The target is a bacterial adenylate cyclase: MPSNIEIKARLSNPQRQHALAQQLADGPAVIIPQRDTFFPCPQGRLKLREFPGADAPAELILYRRADQPGPKQSEYQILAMPQPEESRAFLSAALGTLRTVRKTRTLYMRGQTRIHLDEVEGLGSFLELEVVLREGQTAADGQAVAEELLRLLEIPADALISGAYADLLAAQAAT

The starting binder is a nanobody, numbered sequentially along its chain: QVQLQESGGGLVQPGGSLRLSCAASGTLIFLRDFGWYRQAPGKERELVASIAINGKTKYAESVEGRFTISRDNVKNTLYLQMNSLKPEDTAMYYCRDEDSESWGQGTQVTVSS

Predicted complex (target, then binder):
């Protein structure tokens, strides 16, 4: 199974983080529009991630992760879904839909780390770090990389969050 | 559960061409860093070509100008076009998902007259 350390944070001034991330990046930013559809799943969290405009398969993703702020290790499974629209319709008919999240992700790459700056419709701006663990690396090694990047990106500890965007949208709608 | 399956290897004369394919499951190629590696008998496995999520490619000096890495997002398949093949290109060729460090089982390329 793939292993990553993941951190999420809210951003109040995303322009600053875009500038810092571009300085840190190994190359140009990549813009990735996404539509995530979440389905009921007894075994964890199940979503279909589509890439509007990319003429690419969707990802059907099953995962769990530790519910704590700061650097985290995630486990997940991914199936490529070659017919995204049909897959969404089929899964929605079979399981129902909990939430849809639309976002535009700007990806900055630095070594083994992905710095995601997300604009999430209905929620605002976020940062997500994804540190991919290489063979021979521990979770502690990845956590150290993530913590250094939080410092360099000027992310304060009180900006860190632990919820999925779908959960944050659901909480927002309830108020 | 990344699974990678290479194909397209075989026996070819010097100067000939082959196209290797790597079919992926459990990962989307356009969202990951991928590479082609090779290992000749008695030698260490070496990077031949790589493609990053942002499309940036990189080649070993010994193959630059002759080999081209590419991907087909619809088919979720990685390719290595090998032109002007030389006997020293003889090796087992592997694709690798750099993020998960998963390897395919390899496909043999043999260049001899």
């Amino acid at each position: 199974m793939p292993s990553n350390i993941e951190i999420k944070a809210r951003l109040s001034n995303p322009q600053r983080q875009h500038a810092l991330a571009q300085q840190l990046a190994d190359g140009p930013a990549v813009i990735i529009p996404q539509r995530d559809t979440f389905f009921p799943c007894p075994q964890g969290r199940l979503k279909l991630r589509e890439f509007p405009g990319a003429d690419a398969p969707a990802e059907l993703i099953l995962y769990r992760r530790a519910d704590q702020p700061g650097p985290k290790q995630s486990e997940y499974q991914i199936l490529a879904m070659p017919q995204p629209e049909e897959s969404r319709a089929f899964l929605s008919a079979a399981l129902g839909t909990l939430r849809t999240v639309r976002k535009t992700r700007t990806l900055y790459m630095r070594g083994q780390t992905r710095i995601h700056l997300d604009e999430v419709e209905g929620l605002g701006s976020f940062l997500e770090l994804e540190v991919v663990l290489r063979e021979g690396q521990t979770a502690a090694d990845g956590q150290a990389v993530a913590e250094e990047l939080l410092r360099l990106l000027e992310i304060p500890a009180d900006a860190l969050i632990s919820g999925a965007y779908a959960d944050l949208l659901a909480a927002q709608a309830a108020t | 559960q990344v699974q990678l399956q290479e194909s397209g290897g075989g026996l070819v004369q010097p100067g000939g061409s082959l196209r290797l394919s790597c079919a992926a499951s459990g990962t989307l190629i356009f969202l990951r860093d991928f590479g082609w590696y090779r290992q000749a008998p008695g030698k260490e496995r070496e990077l031949v070509a790589s493609i990053a999520i942002n499309g940036k490619t990189k080649y070993a000096e010994s193959v630059e100008g002759r080999f081209t890495i590419s991907r087909d997002n619809v088919k979720n398949t990685l390719y290595l076009q090998m032109n002007s093949l030389k006997p020293e290109d003889t090796a087992m060729y592997y694709c690798r998902d750099e993020d998960s460090e998963s390897w395919g089982q390899g496909t043999q390329v043999t260049v001899s007259s």

All structures and effects described here are predicted, and none rests on measured binding.

The first variant combines Arg32Tyr, Asn54Trp and Ser100Arg, and predicted binding is improved. In CDR2, Asn54 only grazed the target, whereas Trp54 lies against its Asp26–Pro28 loop and Met109, plausibly burying more surface. Tyr32 in CDR1 meets target Arg114, Arg100 in CDR3 remains peripheral, and binder Ile53 loses its packing against target Leu107. The contributions cannot be separated, and all three substitutions enter the reference, the best design so far.

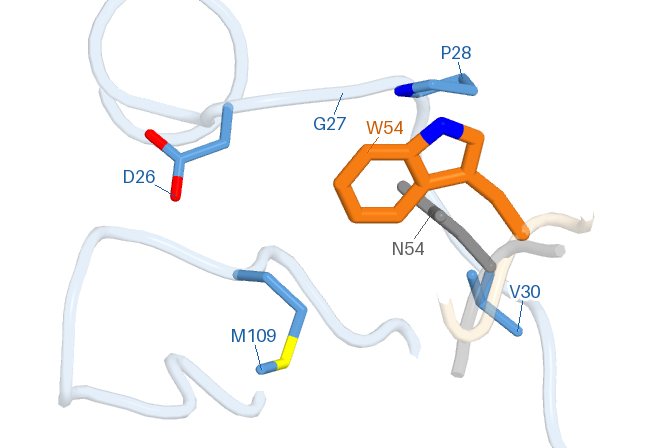
Asn54Trp beside target Asp26, Gly27, Pro28 and Met109, with the old side chain gray, the new one orange and target residues blue. Dashes in these pictures mark polar contacts in a single prediction; the discussion ignores those that don't recur across predictions.

Arg100Asn makes predicted binding much weaker. The arginine skims target Pro2 and Val132, and the asparagine Met1 and Pro2. Such light contacts explain little, but binder Glu101 also loses its hydrogen bond to the target's Glu135 backbone, suggesting an indirect effect on CDR3.

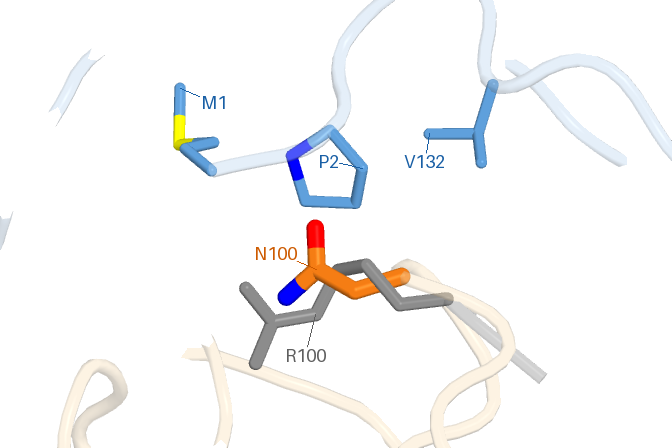
Arg100Asn near target Met1, Pro2 and Val132.

With Phe30Trp, Trp54Asn and Glu101Asn, the modelled interface deteriorates sharply. Trp30 keeps target Phe51 and Ala56 but loses Ala54, the small Asn54 surrenders the tryptophan's packing, and Asn101 leaves target Arg134 and Glu135. Gains by binder Tyr32 and Ile53 apparently cannot offset losses across all three loops.

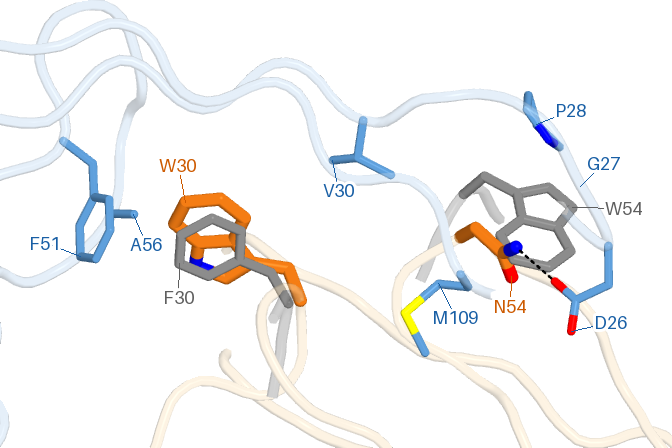
Trp54Asn and Phe30Trp with target Pro28, Phe51, Ala56 and Met109.

Tyr32Arg, Asp33Arg and Ser102Asp leave predicted binding essentially unchanged, and the reference stands. Arg32 replaces packing against target Arg114 with a like-charge encounter, while Arg33 gains a hydrogen bond to the target's Gly111 backbone. That bond and added packing by binder Leu28 and Ile53 may balance the repulsion. Position 102 stays unengaged.

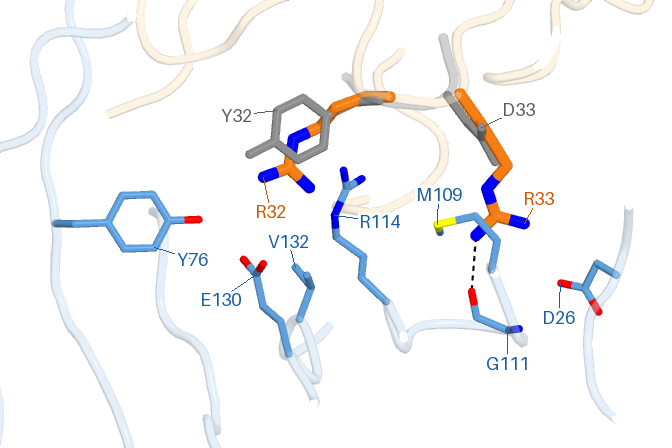
Asp33Arg and Tyr32Arg with target Met109, Gly111 and Arg114.

Arg100Val is predicted to be deleterious. Valine still brushes target Val132 but no longer reaches Pro2. Since asparagine also fares poorly, arginine's length or charge may matter, although the contacts do not establish why.

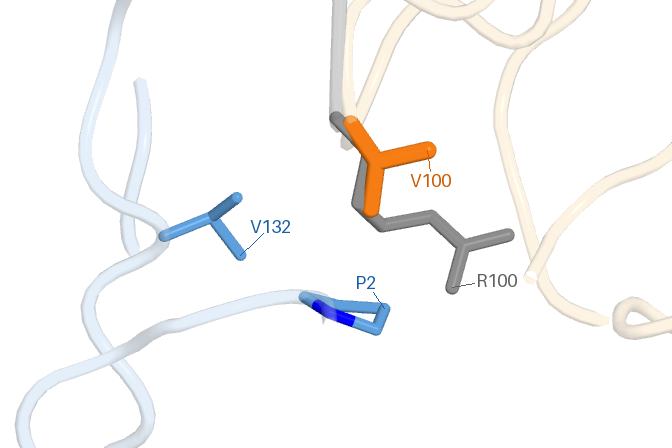
Arg100Val near target Pro2 and Val132.

The variant carrying Leu31Val, Ile53Leu and Ser102Ile is far less likely to bind, by the model. It cannot be placed reliably, so its contacts are unknown. In the reference, Leu31 of CDR1 rests against target Ile32 and Phe51 and hydrogen-bonds through its backbone to Arg114, while binder positions 53 and 102 make little or no contact. Shortening Leu31 is therefore a plausible, unproven cause.

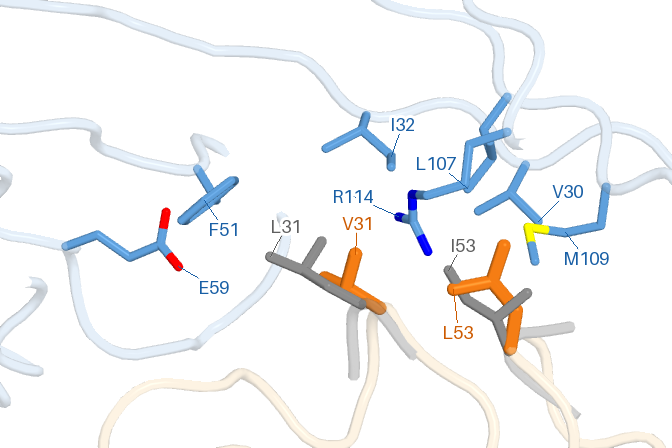
Leu31Val and Ile53Leu superimposed on the reference pose, with target Ile32, Phe51, Leu107 and Arg114.

Leu31Phe, Asp33Ser and Trp54Met together greatly reduce predicted binding. Again no dependable arrangement emerges. Asp33 only grazed target Met109, so disturbing the well-packed Leu31 or Trp54 seems the likelier explanation.

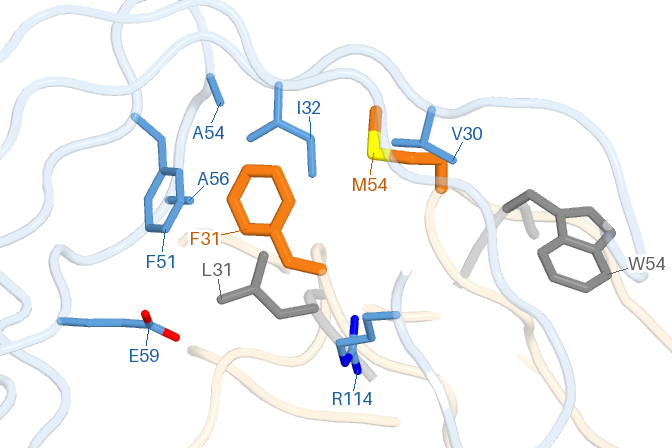
Leu31Phe and Trp54Met with target Val30, Ile32, Phe51 and Arg114.

Gly26His strengthens predicted binding and joins the reference. Glycine, lacking a side chain, scarcely reached target Ile78, whereas histidine settles against the strand residues Ile78 and Leu79. Binder Ser25 also gains a backbone-to-backbone hydrogen bond with target Ala80, against which binder Leu28 now packs. The substitution thus appears to fasten the start of CDR1 along this strand.

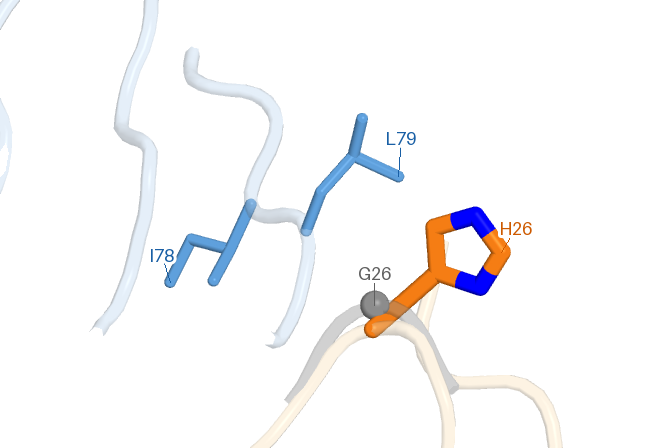
Gly26His beside target Ile78 and Leu79.

Predicted binding is far weaker with Leu28Arg, Phe30Ile and Asp99Trp, and the binder's position becomes uncertain. In the reference, Leu28 and Phe30 cover a largely nonpolar patch around target Phe51, while Asp99 forms a salt bridge with target Arg114. Placing a charge on that patch, removing the aromatic ring or breaking the bridge could each contribute.

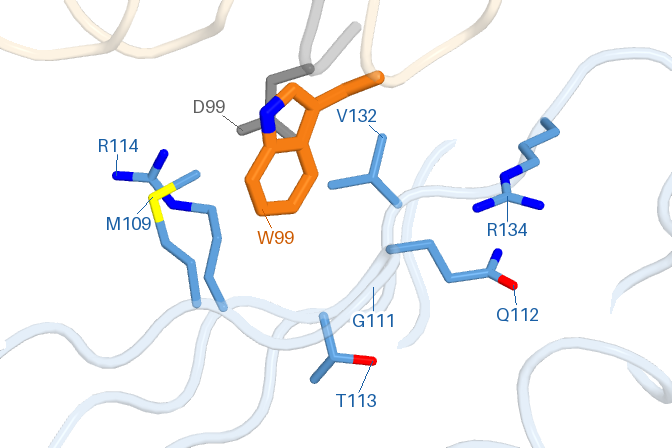
Asp99Trp with target Arg114, Val132 and Arg134.

Pairing Leu31Phe with Trp54Asn is predicted to be strongly deleterious. No credible complex is obtained, perhaps because packing against target Ile32 and Phe51 is altered just as the large ring covering the target's Asp26–Pro28 loop is removed.

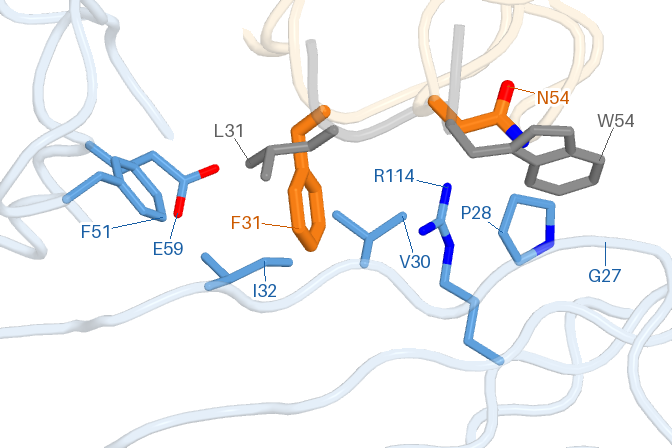
Leu31Phe and Trp54Asn with target Pro28, Ile32 and Phe51.

Under Leu31Phe, Tyr32Arg and Glu101Arg, the modelled interface deteriorates. Phe31 retains leucine's contacts and adds target Val30, but binder Phe30 loses target Phe51, possibly through crowding. Arg32 pairs with target Glu59 yet lies near the positive Arg114, and charge reversal at binder position 101 removes a salt bridge to target Arg134.

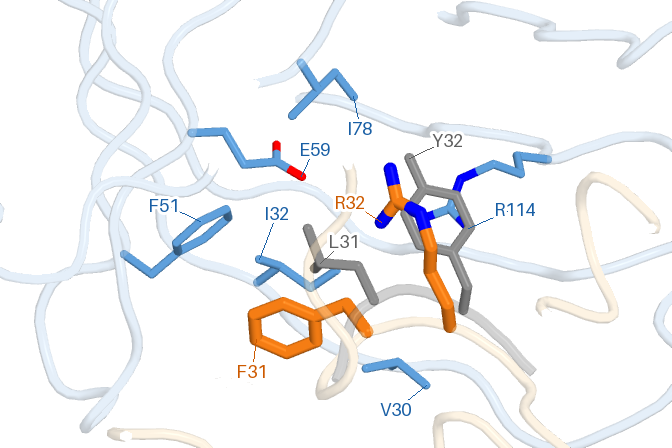
Leu31Phe and Tyr32Arg with target Val30, Phe51, Glu59 and Arg114.

Combining Leu31Phe, Glu98Leu and Asp99Tyr reduces predicted binding markedly. Tyr99 packs broadly and hydrogen-bonds to the backbone of target Gln112 and Glu130, but forfeits the Arg114 salt bridge, and Leu98 makes no lasting contact. Although Phe31 preserves leucine's partners, binder Phe30 loses target Phe51 and Ala54, and binder Ser25 its backbone bond. The new contacts seem a poor exchange for these.

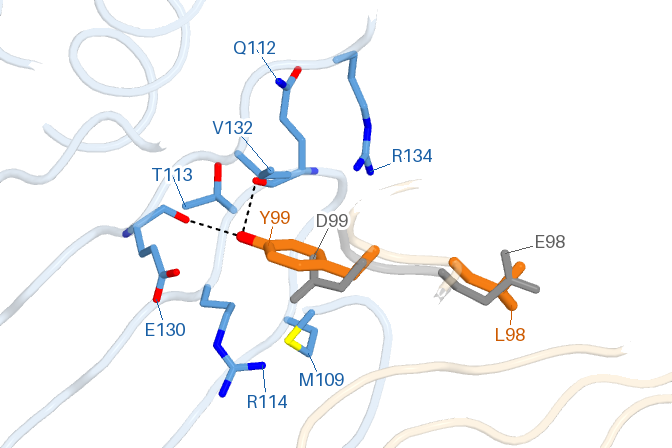
Asp99Tyr and Glu98Leu with target Gln112, Arg114, Glu130 and Arg134.

Thr27Ile is predicted to be neutral and is not retained. Either side chain merely brushes target Ala80, which may explain the tolerance. A salt bridge appears between binder Arg100 and target Glu130 without evident benefit.

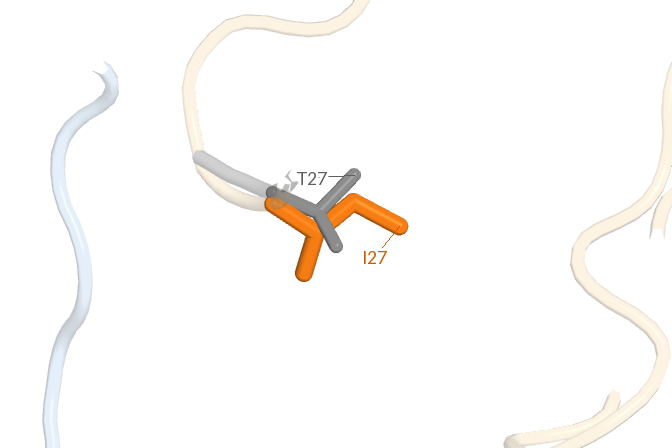
Thr27Ile, with no target residue close enough to be drawn.

With Asp33Asn and Ile53Val, the modelled interface improves, and this variant becomes the reference. Ile53 lay against target Val30, whereas the smaller valine meets the hydrophobic strand residues Leu107 and Met109. Asn33 lightly touches target Met109, where aspartate had no stable contact. Better nonpolar fit, removal of a charge, or both may be responsible.

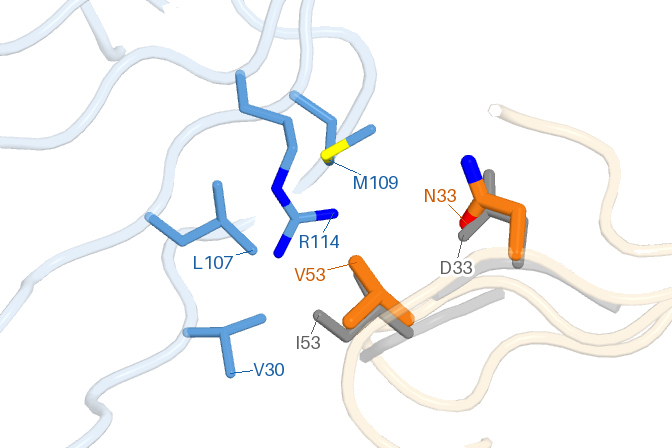
Ile53Val and Asp33Asn with target Val30, Leu107 and Met109.

Leu28Trp with Leu31Arg makes binding much less likely, by the model. The binder adopts a different pose, and both positions leave target Phe51. Trp28 moves to target Pro2 and Tyr76–Ile78, while Arg31 forms salt bridges with target Glu59 and Glu130 but approaches the like-charged Arg49 and Arg114. These interactions apparently cannot replace the leucines' hydrophobic fit.

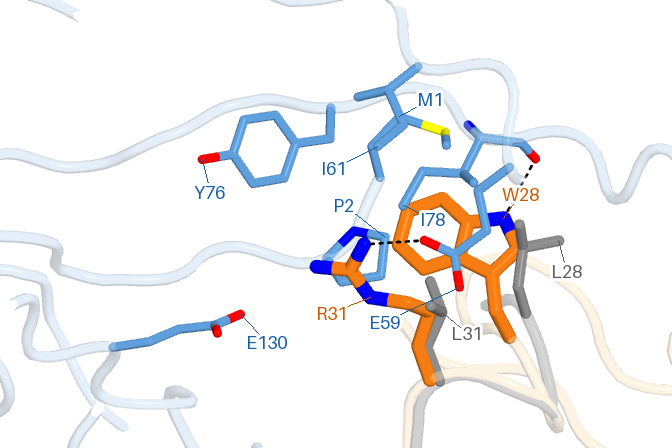
Leu31Arg and Leu28Trp, with the earlier binder superimposed on the new pose, near target Glu59, Tyr76, Ile78 and Glu130.

Leu31Trp alone weakens predicted binding severely. Tryptophan keeps target Ile32 and the backbone bond to Arg114, and reaches Val30, Arg105 and Leu107, but abandons Phe51. Binder Ser25 also loses its bond to target Ala80, and binder Phe30 its contact with target Ala54. The bulky ring probably displaces CDR1.

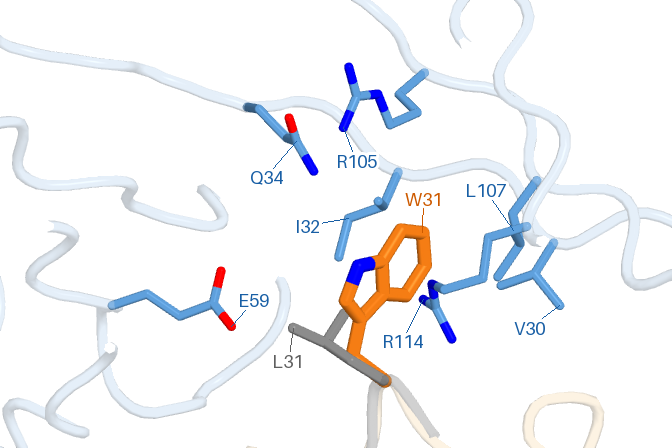
Leu31Trp with target Val30, Ile32, Arg105, Leu107 and Arg114.

The best design overall carries Gly26His, Arg32Tyr, Asp33Asn, Ile53Val, Asn54Trp and Ser100Arg. Its interface is modelled with confidence, and its predicted binding is far stronger than that of the starting nanobody.

Its sequence is: QVQLQESGGGLVQPGGSLRLSCAASHTLIFLYNFGWYRQAPGKERELVASIAVWGKTKYAESVEGRFTISRDNVKNTLYLQMNSLKPEDTAMYYCRDEDRESWGQGTQVTVSS

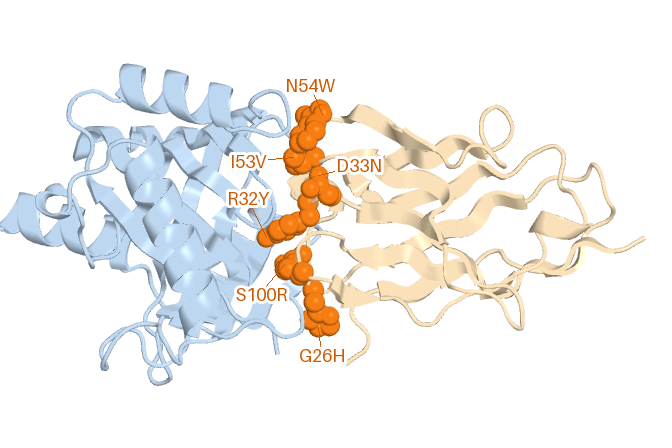
The whole final complex, with the target pale blue, the binder pale orange and side chains that differ from the start as orange spheres.

Against this target, the predictions favor a hydrophobic CDR1 of closely matched size, with binder Leu28, Phe30 and Leu31 gathered around target Phe51. Backbone hydrogen bonds from Ser25 to target Ala80 and from Leu31 to target Arg114 accompany this core, and His26 extends it along the target strand at Leu79. His26 is the only gain shown in isolation. Evidence from combinations supports a compact nonpolar Val53 against target Leu107 and Met109, a large aromatic Trp54 over the target's Asp26–Pro28 loop and, less firmly, Tyr32 against target Arg114.

In CDR3, the predictions favor arginine over asparagine or valine at position 100, and an acidic Glu101 beside target Arg134. Keeping Asp99 also seems prudent, although its earlier salt bridge is not evident in the final complex. They disfavor replacing Leu31, since every variant that does so fares worse, as well as combinations that put charge or bulk at position 28 or shrink Trp54. Additional contacts appear to be of little value when they cost the binder its packing around target Phe51.